# Fitting a nanobody to an ArsR/SmtB family transcription factor

The chemical problem at this site was one of mixed character: nonpolar side chains lay among charged groups and exposed backbone, spread over helices, strands and loops. A binder had to cover the greasy parts without stranding polar groups that would otherwise bond to water. The target was an ArsR/SmtB family transcription factor from Micromonosporaceae, and the binder was a 122-residue nanobody. Every structure and binding outcome described here was computed, not measured.

Target sequence: MSRLTSPAEAGPNAAARWDATDDTDAVRIASMCKALGDPVRLRMLTTMATRGQVCVCDLVNASDLSGPTISYHLKVLREAGLVNCQRRGTWVYYWLMPTAVDQLAQCLAAVSARRAR

Starting nanobody: QVQLQESGGGLVQAGGSLRLSCAVSGSLSSILLMDWYRQAPGKQRELVASLKSGGNTRYADSVKGRFTITRDNAKNTVYLQMNSLKPEDTAVYYCHAFNVEQGDDVEFLDYWGQGTQVTVSS

The two are predicted to dock like this:
Amino acid sequence: MSRLTSPAEAGPNAAARWDATDDTDAVRIASMCKALGDPVRLRMLTTMATRGQVCVCDLVNASDLSGPTISYHLKVLREAGLVNCQRRGTWVYYWLMPTAVDQLAQCLAAVSARRAR
Amino acid sequence: QVQLQESGGGLVQAGGSLRLSCAVSGSLSSILLMDWYRQAPGKQRELVASLKSGGNTRYADSVKGRFTITRDNAKNTVYLQMNSLKPEDTAVYYCHAFNVEQGDDVEFLDYWGQGTQVTVSS
């Protein structure tokens, strides 16, 4: 009965790195995940997805959160690149950034597809 | 640019009423929300009433049914009607506005008045 032997090991530094996306991509994906790791922000994003554009006035009117809390959540989403905004006259409108959301979705899909056979 | 000036505070006996006014420089109809806060000695500032641009209101549990926030766009003024006052309502009351800074950039700002004293004697 032959003994199972380990594959030849690579040189001292070859196994030191993880199989992962580029460090820049990991930082960006992690930032978006952190921004979505809050139920209020997830609801804000899904509301923007459903309605296309959302007036900040409507977010304020529909919520028991203070104005500063709403603006904080919107800032977190915008700094993560998940939403953008524009003033149109009196009011400010927010919408989700589909390219950012698609990048996050593609990352999760790739993780699922890389599952060992 | 928004400036807020409170008035209408004073000394009142328990069970009495007061109406606070907050005069707003700038357009009241463009402000996202207007609030009243209060701060009693040795306590943190707390939300009392909120009036959103869409018309919805919110009140602290301790004042529900006794206090009413309203606005008069013609007078550019927000009011807090305070009924059935209790000694526990004694505090400095602050008007607060939350809006977007004028200009091309989107930045949200808080505006505060100087406060008006309400004292409810037993």

Residues were numbered sequentially along each chain, without an antibody numbering scheme. Each design placed one nanobody mutation on the running best, initially the starting sequence, and was compared with it.

## p.Ser30Asn

In CDR1, p.Ser30Asn was predicted to be neutral and was not kept. Serine had packed against the target's Thr90, whereas asparagine only grazed Thr90 and Arg87. Binder Gly55 also lost its backbone hydrogen bond to target Asn61, at no evident cost.

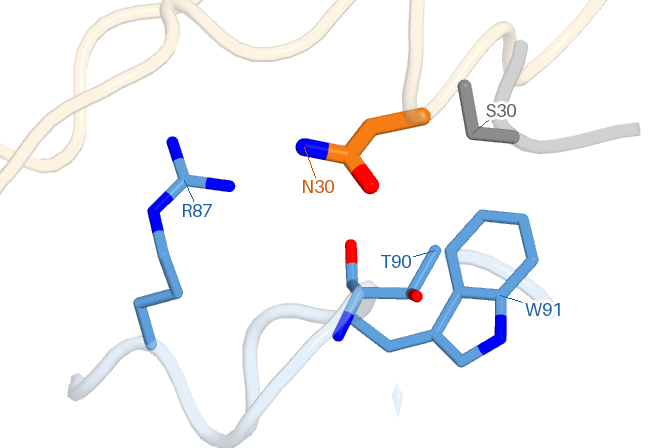
The p.Ser30Asn site near Arg87, Thr90 and Trp91, with the old side chain gray, the new one orange and target residues blue. In every panel, a dashed line is a polar contact in that particular model; only those that persist from model to model count as bonds in the text.

## p.Phe98His

The CDR3 mutation p.Phe98His left the modelled interaction about as strong as before. Phenylalanine had rested on the target's helical Gly67, Pro68 and Ser71. Histidine still packed against Gly67 and Pro68, and hydrogen-bonded to the Gly67 backbone and to Ser71. Those bonds may only have repaid the cost of desolvating a more polar ring. Phe98 stayed.

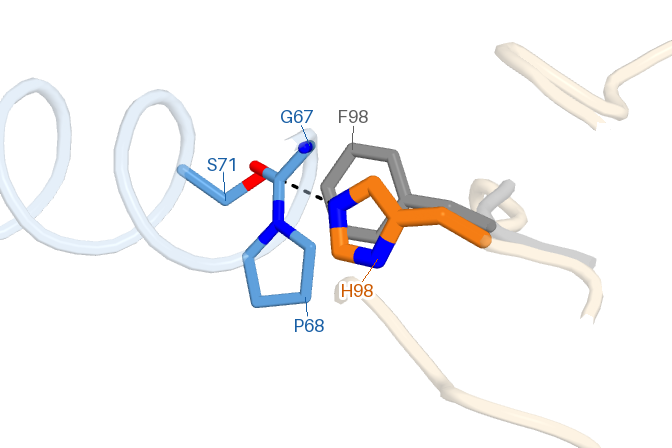
The p.Phe98His mutation beside target Gly67, Pro68 and Ser71.

## p.Leu32Met

With p.Leu32Met in CDR1, the design underperformed in silico and was dropped. Leucine had packed against target Val56, Cys57 and Trp91, but the methionine variant yielded no reliable binding pose. A flexible, unbranched chain perhaps suited this nonpolar patch less well.

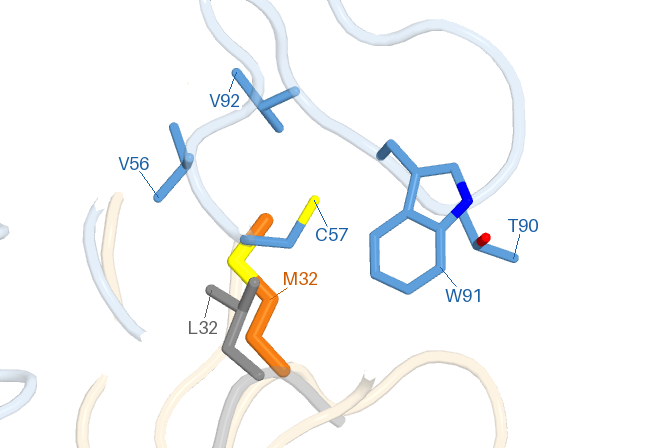
The p.Leu32Met mutation with target Val56, Cys57, Thr90, Trp91 and Val92.

## p.Glu101Lys

Reversing a CDR3 charge through p.Glu101Lys was predicted to be neutral, and glutamate remained. Both residues hydrogen-bonded to target Arg87 through their backbone, which probably explained why the side chain's charge mattered so little.

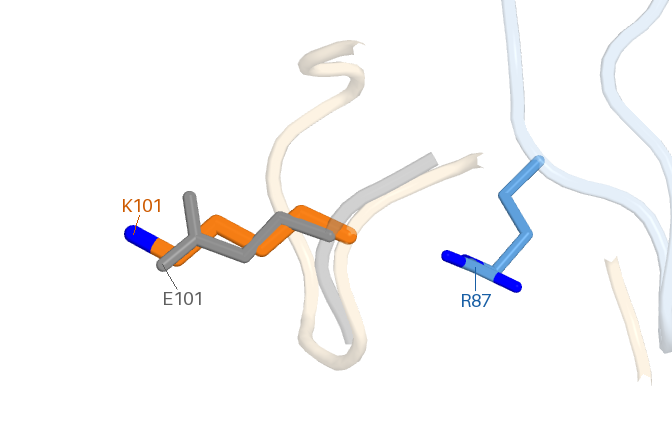
The p.Glu101Lys mutation next to target Arg87.

## p.Leu32Tyr

The design carrying p.Leu32Tyr outperformed the running best in silico and replaced it. Tyrosine preserved leucine's packing on target Val56, Cys57 and Trp91 and added a hydrogen bond to the Val92 backbone. A rigid ring tipped with a hydroxyl plausibly suited a nonpolar patch bordered by exposed main chain.

Other contacts shifted too. Binder Val106 gained packing on target Gln86, Glu107 formed a salt bridge with target Arg78, and Phe108 reached target Val92. Binder Val100 left Val92, and Gly55 lost its bond to target Asn61.

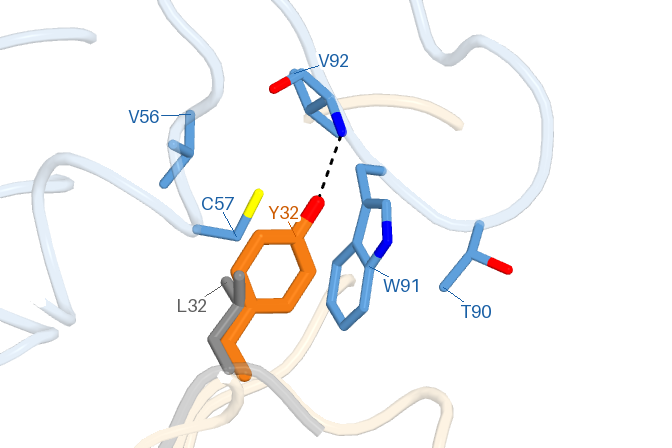
The p.Leu32Tyr mutation among target Val56, Cys57, Thr90, Trp91 and Val92.

## p.Ser30Ile

The p.Ser30Ile mutation was expected to reduce affinity sharply and was discarded. Serine now only brushed target Thr90 and Trp91, yet with isoleucine the complex could not be modelled with confidence. Such slight contacts did not explain the penalty. Since asparagine had been tolerated earlier, a β-branched, nonpolar residue may have disturbed CDR1 itself.

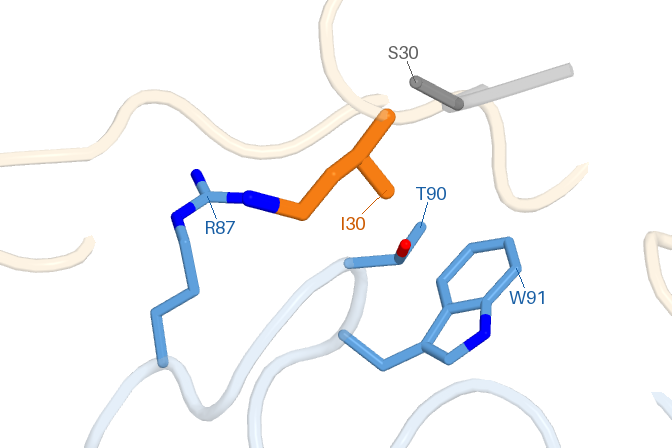
The p.Ser30Ile mutation near target Arg87, Thr90 and Trp91.

## p.Tyr32Arg

Introducing p.Tyr32Arg was predicted to be strongly deleterious, so tyrosine stayed. The ring had covered target Val56, Cys57 and Trp91 while bonding to the Val92 backbone; arginine gave no dependable pose. Like methionine it was long and flexible, and it would also have brought a charge onto a largely nonpolar surface.

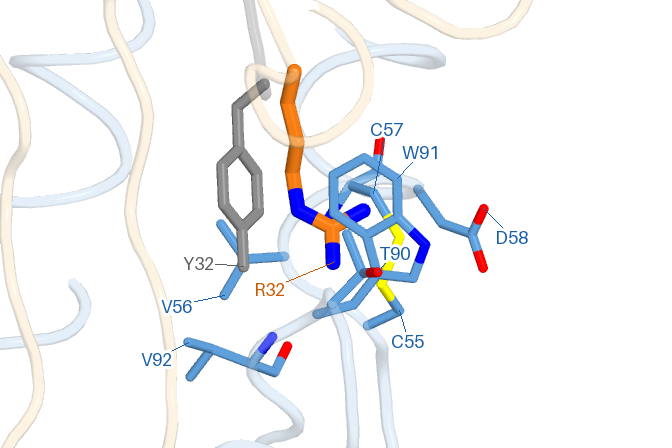
The p.Tyr32Arg variant laid onto the earlier design's pose, with target Cys55, Val56, Cys57, Asp58, Thr90, Trp91 and Val92.

## p.Phe108Ala

After p.Phe108Ala in CDR3, the modelled interaction became much weaker, and the mutation was rejected. Phenylalanine had spanned target Val56, Ser71 and Val92, linking helical and strand surfaces. No convincing pose emerged with alanine, whose methyl group presumably could not fill that space.

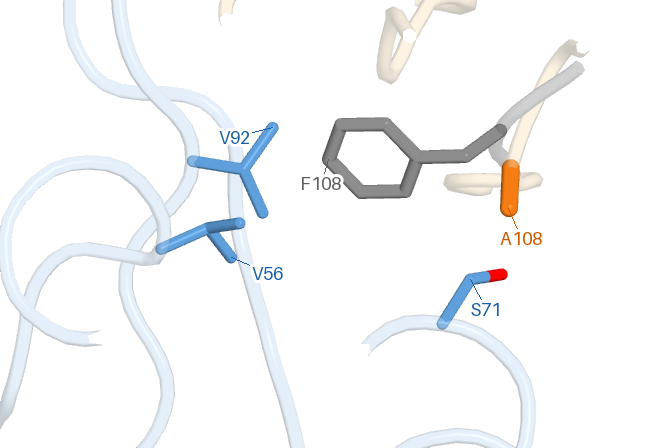
The p.Phe108Ala mutation facing target Val56, Ser71 and Val92.

## p.Leu33Ile

The CDR1 mutation p.Leu33Ile was expected to enhance affinity greatly and joined Tyr32 in the running best. Both isomers packed against target Val60, so the contacts did not account for the gain. Branching closer to the backbone may have improved the fit or steadied the loop.

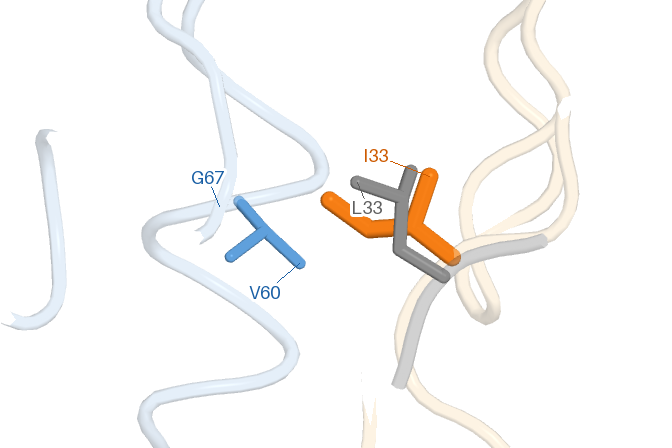
The p.Leu33Ile mutation beside target Val60 and Gly67.

## p.Phe108Ser

The p.Phe108Ser design underperformed in silico and was set aside. Serine hydrogen-bonded to target Ser71 but gave up the ring's packing on Val56, Ser71 and Val92.

CDR3 contacts rearranged around it: binder Val100 picked up target Val92, Gln102 bonded to the target's Arg87 backbone, and Val106 moved from target Gln86 and Val92 to Arg78, which lost its salt bridge with binder Glu107. The new contacts apparently made up only partly for the missing ring.

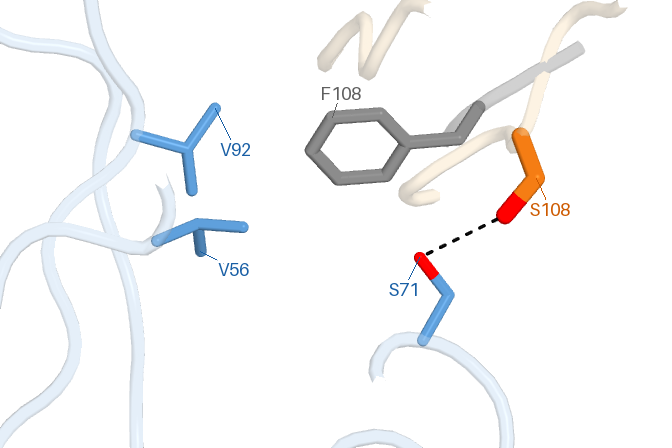
The p.Phe108Ser mutation with target Val56, Ser71 and Val92.

## p.Asn56Arg

In CDR2, p.Asn56Arg made no appreciable difference to predicted affinity and was not adopted. Arginine retained the packing and main-chain hydrogen bond to target Asn61. It exchanged asparagine's bond to the Asn61 backbone for one to the Ser63 backbone and added a salt bridge with target Asp64. Competition from water may have limited what that ion pair was worth.

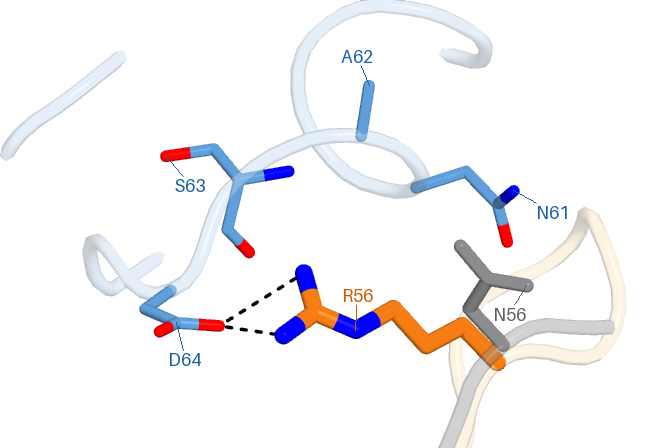
The p.Asn56Arg mutation alongside target Asn61, Ala62, Ser63 and Asp64.

## p.Val106Trp

Enlarging a CDR3 side chain with p.Val106Trp was predicted to be neutral, and valine was retained. Valine had packed on the target's strand residues Cys85, Gln86 and Val92; tryptophan reached Arg87 in place of Gln86. Binder Glu101 gained a backbone bond to Arg87, while Glu107 lost its salt bridge to target Arg78. This surface seemed to accommodate bulk without rewarding it.

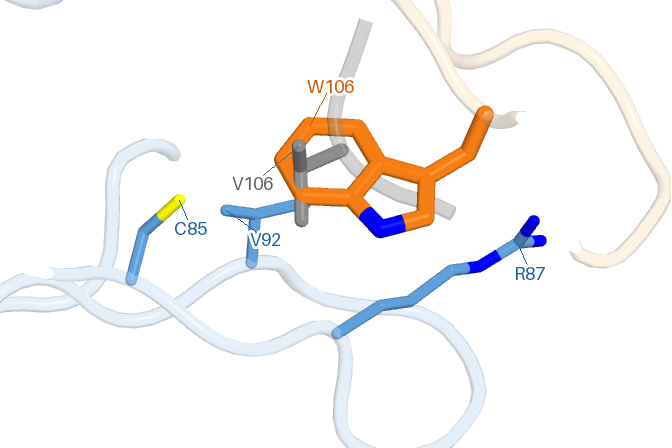
The p.Val106Trp mutation near target Cys85, Arg87 and Val92, with the old binder laid onto the new pose.

## p.Lys52Arg

With p.Lys52Arg in CDR2, the design performed on a par with the running best in silico, which stayed unchanged. Lysine had packed on target Val60 and Asn61 and bonded to the Ser63 backbone. Arginine kept these contacts and also bonded to the Val60 and Leu65 backbones. Binder Gly54 and Arg58 gained bonds to target Asn61 and Ser63, respectively. Either cation evidently suited this stretch of main chain.

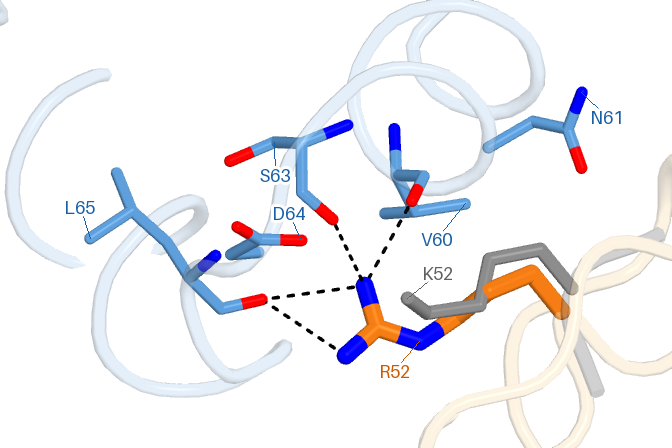
The p.Lys52Arg mutation with target Val60, Asn61, Ser63, Asp64 and Leu65.

## p.Glu107Pro

A large loss of affinity was expected from p.Glu107Pro in CDR3, and it was not carried forward. Glutamate had formed salt bridges with target Lys75 and Arg78, whereas proline made no persistent contact. Binder Val106 also left target Gln86, although Gly54 gained a bond to target Asn61. Because the Arg78 bridge had vanished harmlessly with p.Val106Trp, proline's constraint on the backbone may have mattered alongside the lost charge.

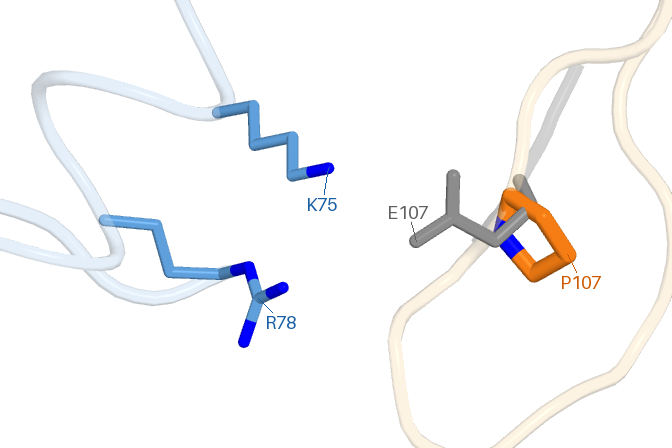
The p.Glu107Pro mutation opposite target Lys75 and Arg78.

## p.Phe108Tyr

Adding a hydroxyl through p.Phe108Tyr made the modelled interaction far weaker, so phenylalanine remained. Tyrosine still packed on target Val56 and Ser71 but no longer on Val92. Binder Val106 lost target Gln86, and Glu107 lost target Arg78. Unlike at position 32, the hydroxyl found no hydrogen-bond partner on the target and may have pushed the ring out of place.

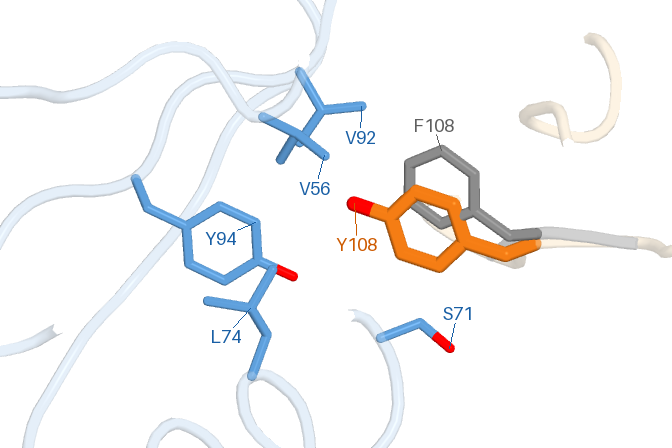
The p.Phe108Tyr mutation among target Val56, Ser71, Leu74, Val92 and Tyr94.

## p.Asp110Thr

The CDR3 mutation p.Asp110Thr was predicted to be beneficial and entered the running best. Aspartate had scarcely reached target Pro68, while threonine packed against it. An uncharged side chain bearing a methyl group was probably a better neighbour for the nonpolar proline ring.

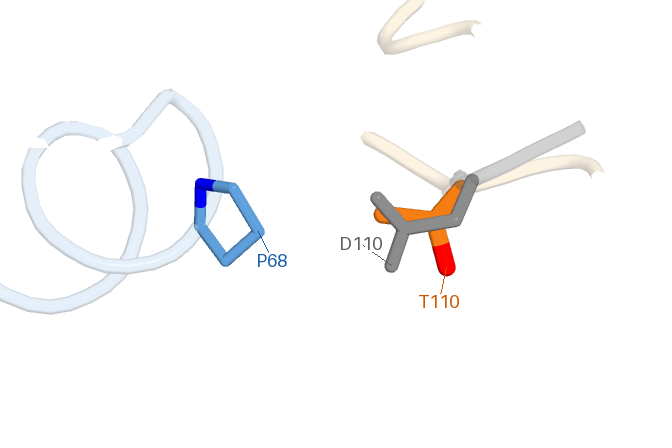
The p.Asp110Thr mutation beside target Pro68.

## p.Phe108Pro

The p.Phe108Pro design underperformed badly in silico and was abandoned. Phenylalanine had packed on target Val56, Ser71 and Val92, but the proline variant could not be placed reliably. Proline likely lacked the necessary reach and may also have bent CDR3.

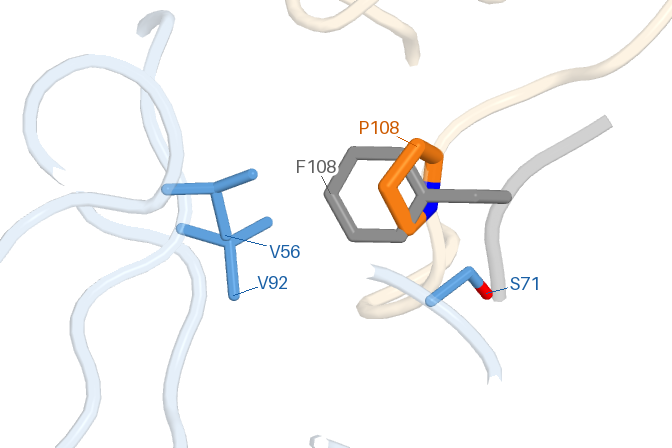
The p.Phe108Pro mutation facing target Val56, Ser71 and Val92.

## p.Lys52Arg with Thr110 present

On the updated running best, p.Lys52Arg was again predicted to be neutral, and lysine stayed. Here lysine already bonded to the target's Val60 and Ser63 backbones and packed on Asn61. Arginine added a bond to the Leu65 backbone and packing on Val60, while binder Glu107 lost its salt bridge to target Arg78. A richer hydrogen-bond network did not guarantee stronger modelled binding.

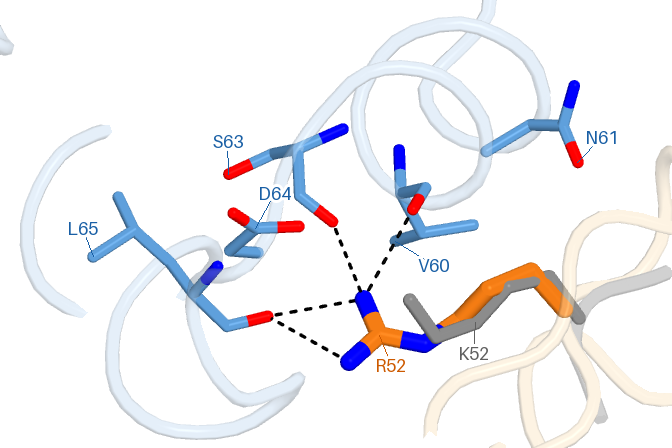
The p.Lys52Arg mutation in the Thr110 background, with target Val60, Asn61, Ser63, Asp64 and Leu65.

## The overall best and the target's preferences

The best design combined p.Leu32Tyr, p.Leu33Ile and p.Asp110Thr. It far outperformed the starting nanobody in silico, and its interface was predicted with confidence.

Final nanobody: QVQLQESGGGLVQAGGSLRLSCAVSGSLSSIYIMDWYRQAPGKQRELVASLKSGGNTRYADSVKGRFTITRDNAKNTVYLQMNSLKPEDTAVYYCHAFNVEQGDDVEFLTYWGQGTQVTVSS

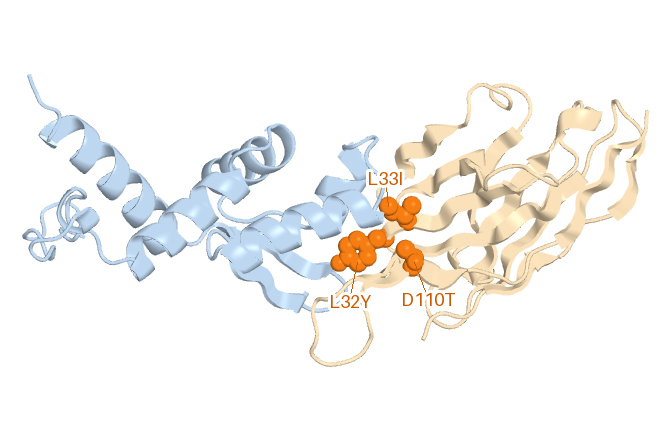
The final complex, with the target pale blue, the binder pale orange and the side chains that differ from the start as orange spheres.

The predictions favored an interface built on well-fitted nonpolar contacts. Around target Val56 and Val92, they preferred tyrosine at binder position 32, where the hydroxyl could find a backbone partner, and phenylalanine at 108. They also favored β-branched residues on either side: isoleucine at 33 against target Val60, and threonine at 110 against target Pro68.

Polar contacts completed the modelled interface, with lysine or arginine at binder position 52 meeting the target's backbone and glutamate at 107 facing its basic helix. Positions 56, 98, 101 and 106 tolerated the alternatives tried, but extra hydrogen bonds, charge or bulk there brought no predicted gain. The predictions argued against methionine or arginine at 32, isoleucine at 30, proline at 107, and shrinking or hydroxylating the ring at 108.